A Minibinder on a C1q Domain, One Replacement at a Time

The target is a C1q domain-containing protein from the oyster *Pinctada imbricata*, and the binder is a 74-residue minibinder made of helices. The structures are models, and every verdict on binding is a prediction drawn from a score of the modelled interface; nothing here is measured.

Target sequence: MKTREMSHVFSFHFSLSKAYYFLFCLVSKPNVTLGNSEAVKFDQVIENIGGGYNPATGKFTAPVSGIYSISVSIMSEPTNEMHLGIMRNDVRLSVVYSNKGTYPQATNTLNFSMKKGDTAWVQRITGRVLHAPANMPYNVFTAVLIAMT

Starting design: MSKLRAVLSKLSEYLDEVEKLSDEEVINEIVEEIRKETGYSEDIARQMAKSILNILKNALSGGNEEVRKAIEES

Structure prediction before any mutation:
């Protein structure tokens, strides 16, 4: 590994080791009805270090400007696909799609810039019900600050 | 929580070794540390470990160029 590559690994290592801003939350109840463009509310907050996440709105607000890593994992019911957008403010940066079938689970992870006050959230595109039995972490929203800018 | 910060700190110390292990091996080690430090259930700890590993892999992959540029310009 070259010196420059080691510097990047060290910088990531330093940011993660501080863990000042870390979100891990899940859906503990099925949201039987999601409206068009509605936010998925990950209502069970396991970790909200830095306090950026509001379970009532389903939105993570960046407490500081930086590069954030966002990971969304979802599980669909056998009869319904789930197609969700990964949003920064009103811009859809990516999607996560879980097909119908035998409870398939899909995950998408991406890094992107957020200014302090920007929001990251998961928007319903299609699908009505996530498979979310109580206390099972099938549907999770994770956010972590990688680097301040 | 300070307990989760301790787990994340240990992962950063093993970064080079993480690159050499299989995904399953890394996940199992993260799960063990999370459960010891937090007492979270196996299911929660395992999903958290998967999320953390996905984050680490994304940061080390081709997406590193964007992260690297942001760090260098900050």
């Amino acid at each position: 590994m070259k010196t420059r590559e080691m510097s990047h690994v060290f910088s990531f290592h330093f940011s993660l080791s501080k863990a000042y801003y870390f979100l891990f939350c899940l859906v503990s109840k099925p949201n039987v009805t999601l409206g068009n463009s509605e936010a998925v509310k990950f209502d069970q907050v396991i970790e909200n270090i830095g306090g950026g996440y509001n379970p009532a709105t389903g939105k993570f607000t960046a407490p500081v400007s930086g590069i954030y890593s966002i990971s969304v994992s979802i599980m669909s019911e056998p009869t319904n696909e789930m197609h969700l957008g990964i949003m920064r403010n009103d811009v859809r940066l990516s999607v996560v799609y879980s097909n119908k079938g035998t409870y398939p689970q899909a995950t998408n992870t991406l890094n992107f810039s957020m200014k302090k006050g920007d929001t990251a959230w998961v928007q319903r595109i299609t699908g009505r019900v996530l498979h979310a039995p109580a206390n099972m972490p099938y549907n999770v929203f994770t956010a972590v600050l990688i680097a301040m800018t | 929580m300070s307990k989760l910060r301790a787990v994340l700190s240990k992962l950063s110390e093993y970064l080079d070794e993480v690159e050499k292990l299989s995904d399953e091996e890394v996940i199992n080690e993260i799960v063990e540390e999370i459960r010891k430090e937090t007492g979270y259930s196996e299911d929660i700890a395992r999903q958290m470990a998967k999320s953390i590993l996905n984050i680490l892999k994304n940061a080390l992959s081709g997406g590193n160029e964007e992260v690297r540029k942001a760090i260098e310009e900050s």

The starting design lies across a mostly greasy face of the target, built from strands plus a short helical stretch near the target's N-terminus. Helix 3 does much of the work. Its I44, Q47, M48 and I55 rest on target residues such as I46, F24, P137 and V144, while S51 and N58 hydrogen-bond to the target's T142 and N111. On helix 1, L4 covers the target's F22 and E47, and L8 and L15 reach its N-terminal segment. Y40, in the loop before helix 3, sits on the target's I46 and hydrogen-bonds to its E47. Helix 4 adds lighter contacts through R68 and A70. This design is the first parent, and each mutant is compared with the parent of the moment.

Mutant 1. The replacement is R68K, on helix 4. In the parent, R68 hydrogen-bonds to the target's H8 and lies against it. Built from the parent, the R68K mutant is predicted to be neither stronger nor weaker, and the parent stays. K68 makes no lasting contact with the target. Both side chains are long and positively charged, and the H8 contact probably contributes little.

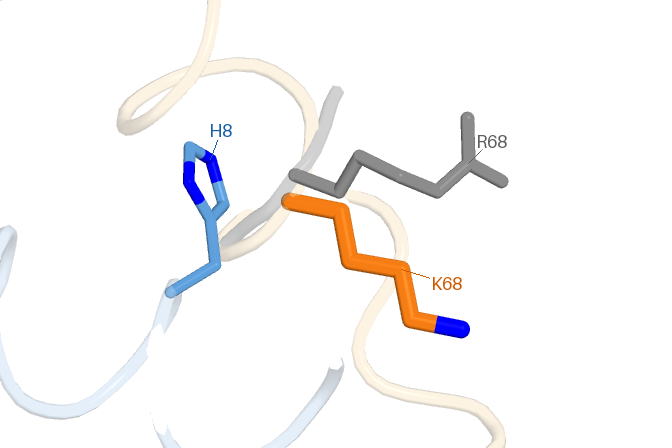
R68K, with the old side chain in gray, the new one in orange and the target's H8 in blue. These views use one predicted model apiece and draw its polar contacts as dashes; some don't hold up in repeat predictions, and the text doesn't count them.

Mutant 2. The replacement is A59L, near the end of helix 3, where A59 touches the target's F12. Basically, A59L pushes predicted binding upward, and it is carried forward into a new parent. L59 now rests on the target's I146 instead. The likely reason is size: leucine offers more greasy surface than alanine.

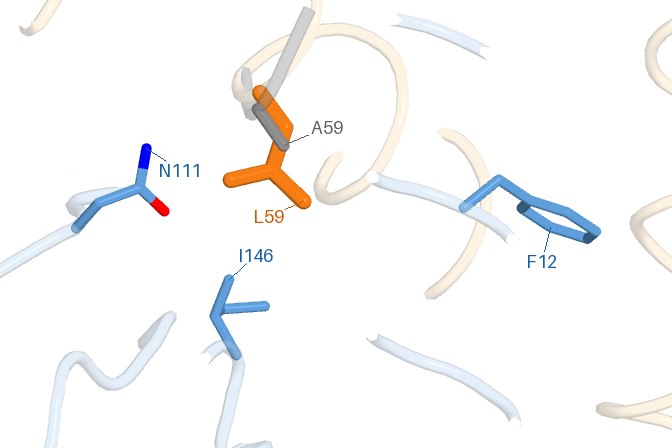
A59L, shown with the target's F12, N111 and I146.

Mutant 3. The replacement is L59K, at the same position, where L59 now covers the target's I146. In the model, L59K renders the binder far less sticky toward the target, and the parent stays. The prediction settles on no trustworthy placement, so there are no new contacts to read. A plausible reason is that lysine brings a positive charge to a spot where leucine met a greasy neighbor.

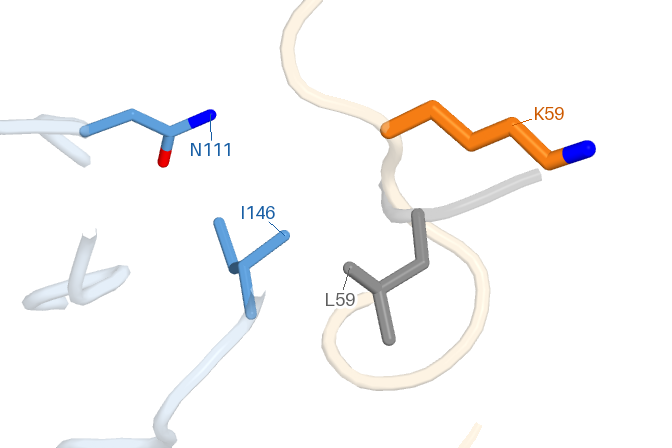
L59K, shown with the target's N111 and I146.

Mutant 4. The replacement is L59F, which swaps the same I146-facing leucine for a larger, aromatic side chain. Built from the parent, the L59F mutant is predicted to be the weaker binder, so L59 stays. F59 actually touches more of the target: H8, F12 and I146. L8 also gains A19 and F22. But the whole binder shifts, perhaps because the bulkier ring fits less easily. More contacts do not guarantee a better prediction.

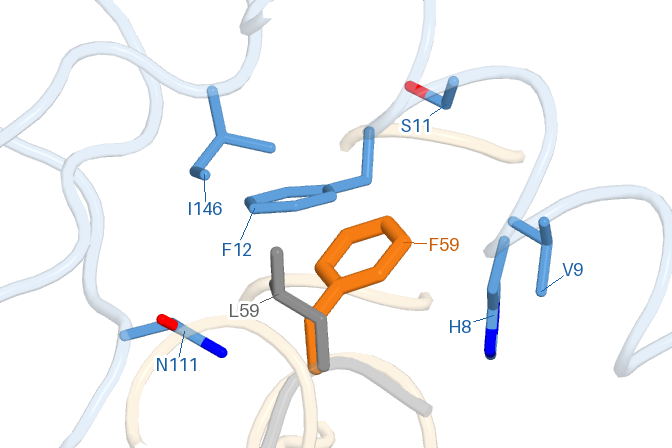
L59F, shown with the target's H8, V9, S11, F12, N111 and I146.

Mutant 5. Three replacements arrive together: L8N + L15V + L59A. In the parent, L8 lies on the target's L16, L15 has no steady contact, and L59 covers I146. Basically, L8N + L15V + L59A pushes predicted binding sharply downward, and the parent stays. No reliable placement emerges. L59A alone would simply restore the starting design, which already ranks below this parent, so it may explain part of the drop. L8N and L15V are not tested singly, and their shares remain unknown.

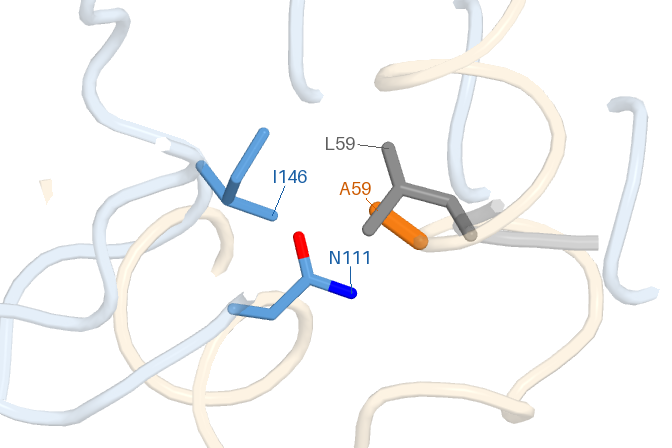
L59A from the triple mutant, laid onto the earlier design's pose, with the target's N111 and I146.

Mutant 6. The replacement is Y40F, in the loop before helix 3. Y40 sits on the target's I46 and hydrogen-bonds to its E47. As modelled, Y40F renders the binder less sticky toward the target, and Y40 stays. F40 keeps I46 but loses the bond to E47, and the binder shifts. Phenylalanine is tyrosine without the hydroxyl, so the missing polar group is the likely cause.

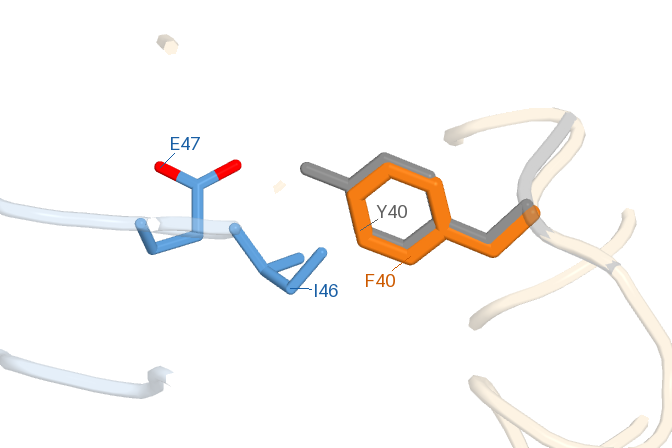
Y40F, shown with the target's I46 and E47.

Mutant 7. The replacement is Y40K, which puts a positive charge beside the target's negatively charged E47, where Y40 makes its hydrogen bond. Built from the parent, the Y40K mutant is predicted to be the weaker binder, and the parent stays. K40 does form a salt bridge with E47 and still touches I46, while the binder shifts and E66 picks up the target's I67. The likely shortfall is the lost aromatic ring, which a salt bridge does not seem to repay.

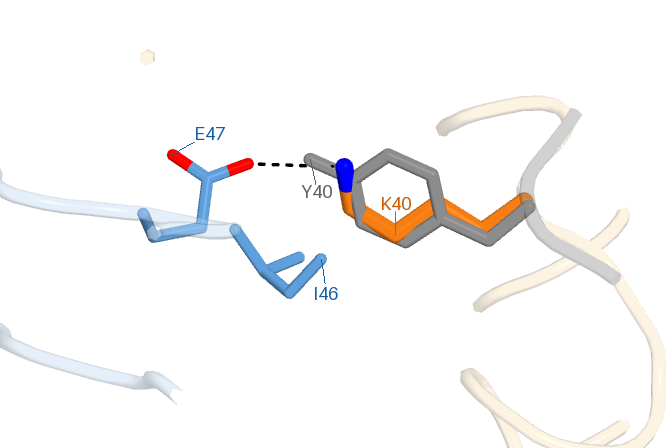
Y40K, shown with the target's I46 and E47.

Mutant 8. The replacements are Q47Y + S61A + A70S. Q47, on helix 3, lies against the target's F24, P137 and V140. S61 has no steady contact, and A70, on helix 4, only grazes I67, A147 and T149. Basically, Q47Y + S61A + A70S pushes predicted binding sharply downward, and the parent stays. With no dependable placement, there are no contacts to compare. Q47 has the most to lose, and a bulky tyrosine may not fit there, but nothing isolates it.

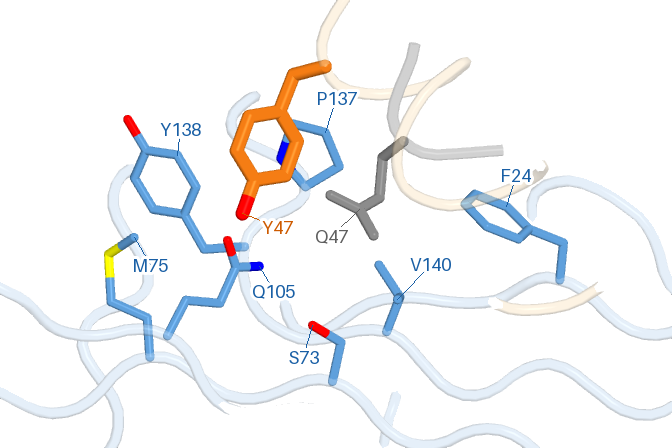
Q47Y from the triple mutant, laid onto the earlier design's pose, with the target's F24, S73, M75, Q105, P137, Y138 and V140.

Mutant 9. The replacements are M48E + L60D + S74M. M48, on helix 3, covers the target's F24; L60 has no steady contact; S74, at the C-terminal end, sits loosely near A147 and M148. In the model, M48E + L60D + S74M renders the binder far less sticky toward the target, and the parent stays. Again no placement can be trusted. Two greasy side chains become acids, one of them facing F24, which is a plausible source of trouble, though the three replacements cannot be separated.

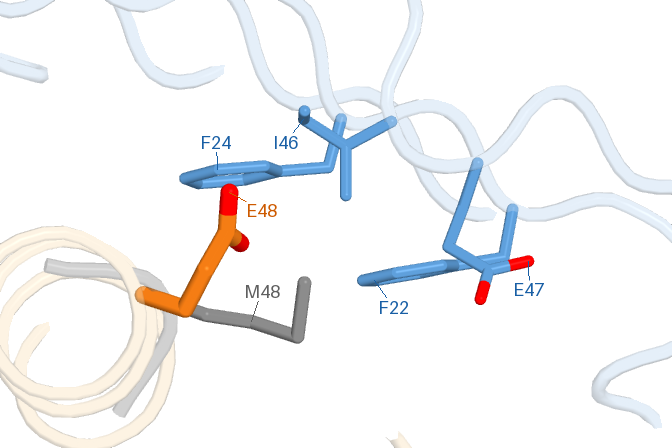
M48E from the triple mutant, laid onto the earlier design's pose, with the target's F22, F24, I46 and E47.

Mutant 10. The replacement is Y40L, a return to the tyrosine that touches the target's I46 and hydrogen-bonds to E47. Built from the parent, the Y40L mutant is predicted to be the weaker binder, and Y40 stays. L40 keeps I46 but loses the E47 bond. The binder shifts, I44 gains the target's L26, and D43 loses M136. Leucine is greasy but has neither ring nor hydroxyl, and both seem to matter here.

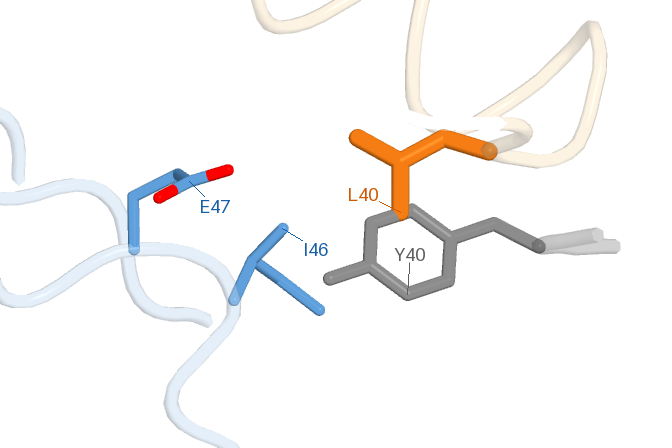
Y40L, shown with the target's I46 and E47.

Mutant 11. The replacements are L4F + N58S + E72A. L4, on helix 1, covers the target's F22 and E47. N58, on helix 3, touches T109 and hydrogen-bonds to N111. E72, on helix 4, has no steady contact. Basically, L4F + N58S + E72A pushes predicted binding upward, and all three are carried forward into a new parent. F4 and S58 keep the contacts of the residues they replace, A72 touches nothing, and L8 gains F22. An aromatic ring suits a phenylalanine neighbor, but the contacts do not show which replacement helps.

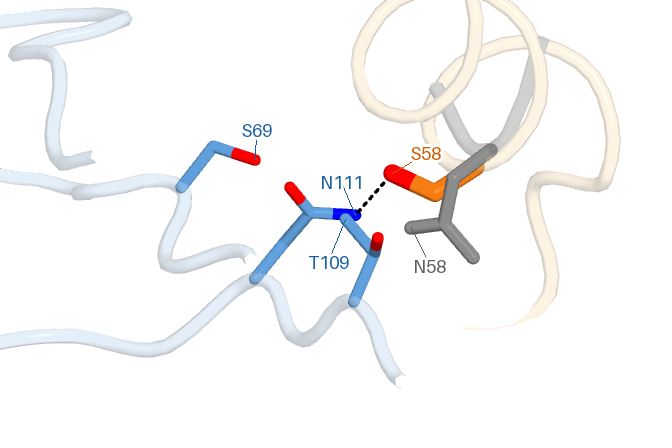
N58S from the triple mutant, shown with the target's S69, T109 and N111.

Mutant 12. The replacement is I55V, in the middle of the helix 3 contact, where I55 lies on the target's S69 and V144. As modelled, I55V renders the binder less sticky toward the target, and I55 stays. V55 keeps S69 but loses V144, while S51 gains F24. Valine is one carbon smaller, so it probably covers less of the greasy surface.

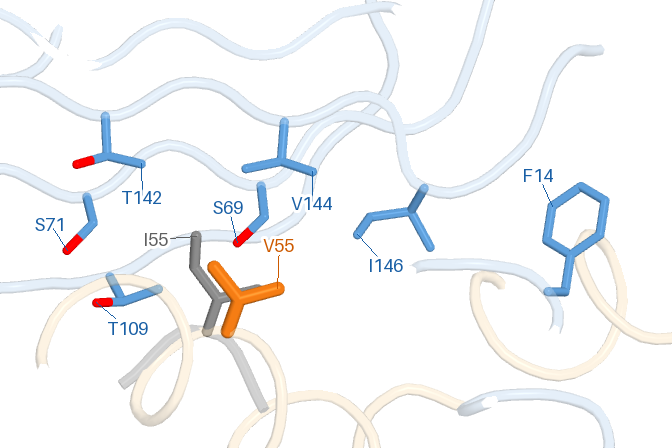
I55V, shown with the target's F14, S69, S71, T109, T142, V144 and I146.

Mutant 13. The replacements are R5T + R68S + S74T. R5, on helix 1, lies on the target's Y20 and I49; R68 has no steady contact in this parent; S74 touches A147. Built from the parent, the R5T + R68S + S74T mutant is predicted to be neither stronger nor weaker, and the parent stays. T5 moves to A19, S68 touches the target's R4 and hydrogen-bonds to H8, and T74 keeps A147. L8 also gains A19, L15 gains F12, and the backbone of L59 hydrogen-bonds to H8. Gains and losses may simply cancel.

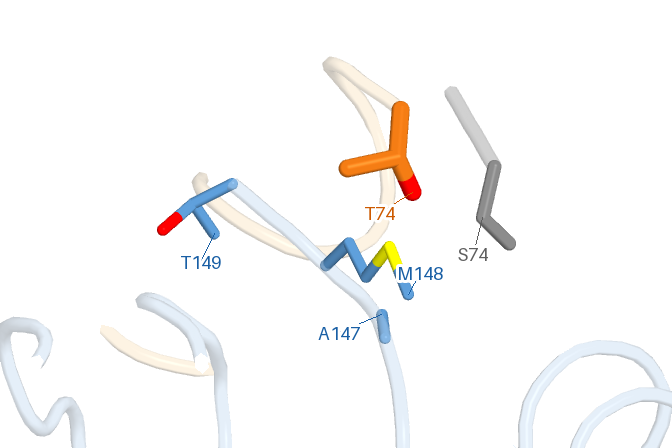
S74T from the triple mutant, shown with the target's A147, M148 and T149.

Mutant 14. The replacements are L8R + L11F + A70Y. In the parent, L8 covers the target's F22, L11 covers L16, and A70 touches I67. Basically, L8R + L11F + A70Y pushes predicted binding downward, and the parent stays. R8 and F11 have no steady contact, while Y70 reaches I146 and A147. The binder shifts, F4 lets go of F22 and E47, and V67 loses N111. A charged arginine is a poor match for F22, but the blame cannot be assigned to one replacement.

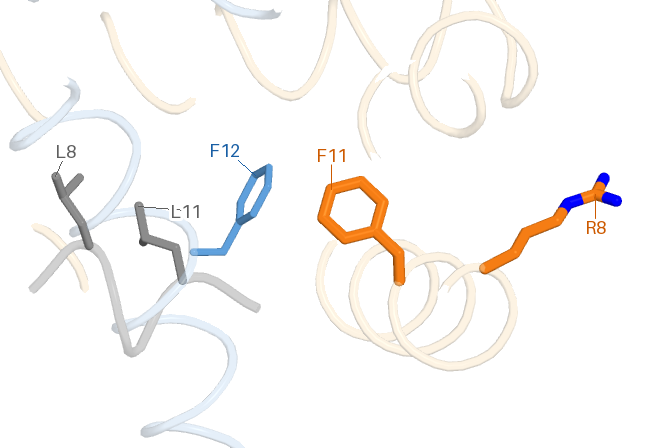
L8R + L11F, with the old binder laid onto the new pose and the target's F12.

Mutant 15. The replacement is D43E, at the start of helix 3, where D43 lies against the target's P137. In the model, D43E renders the binder no more or less sticky toward the target, and the parent stays. E43 touches M136 as well as P137, and S2 gains a hydrogen bond to E47. The charge is unchanged and the side chain only slightly longer, which fits a neutral result.

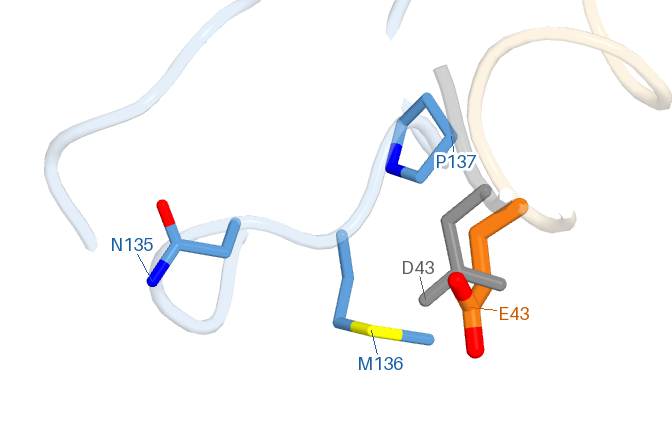
D43E, shown with the target's N135, M136 and P137.

Mutant 16. The replacement is E13K, on helix 1, where E13 has no steady contact with the target. Built from the parent, the E13K mutant is predicted to be the stronger binder, and it is carried forward. K13 touches nothing either. Elsewhere, S2 hydrogen-bonds to the target's E47 and rests on I49, and Y40 hydrogen-bonds to the backbone of I46. How a reversed charge at position 13 leads to this is not clear from the contacts. The S2 bond alone is a weak explanation, since it also appears with D43E, without a gain.

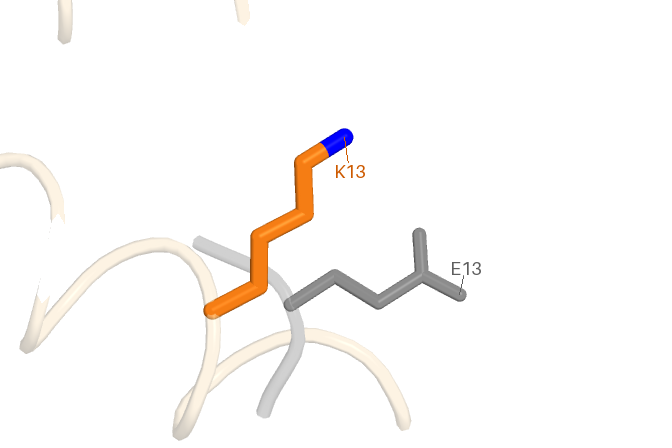
E13K, where no target residue is close enough to be drawn.

The last parent is the best design overall, predicted to bind far better than the start. It carries L4F, E13K, N58S, A59L and E72A.

Final design: MSKFRAVLSKLSKYLDEVEKLSDEEVINEIVEEIRKETGYSEDIARQMAKSILNILKSLLSGGNEEVRKAIAES

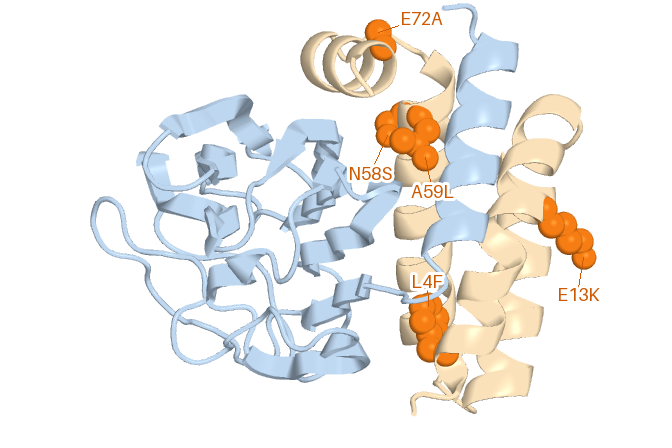
The whole final complex, with the target in pale blue, the binder in pale orange and the side chains that differ from the start as orange spheres.

What this target wants from a binder, as far as the predictions go, is a greasy helical surface with a few well-placed polar groups. Position 59 favors leucine: alanine ranks lower, phenylalanine also ranks lower, and lysine does far worse. Position 55 favors isoleucine over the smaller valine. Position 40 favors tyrosine, which joins an aromatic ring on I46 to a hydrogen bond with E47; phenylalanine, lysine and leucine each rank lower.

Other lessons are less certain because replacements came together. Phenylalanine at 4 and serine at 58 belong to a favorable trio, and both keep contact with the target. Keeping Q47, M48 and L8 looks prudent, since the mutants that change them all rank lower, but none of these positions is tested alone. Position 43 accepts either acid, and position 68 accepts lysine in place of arginine. Lysine at 13 is favored without a clear contact to explain it.

The main things to avoid are charges facing the greasy patches around F22, F24 and I146, and trading a good fit for sheer bulk or for a single new salt bridge.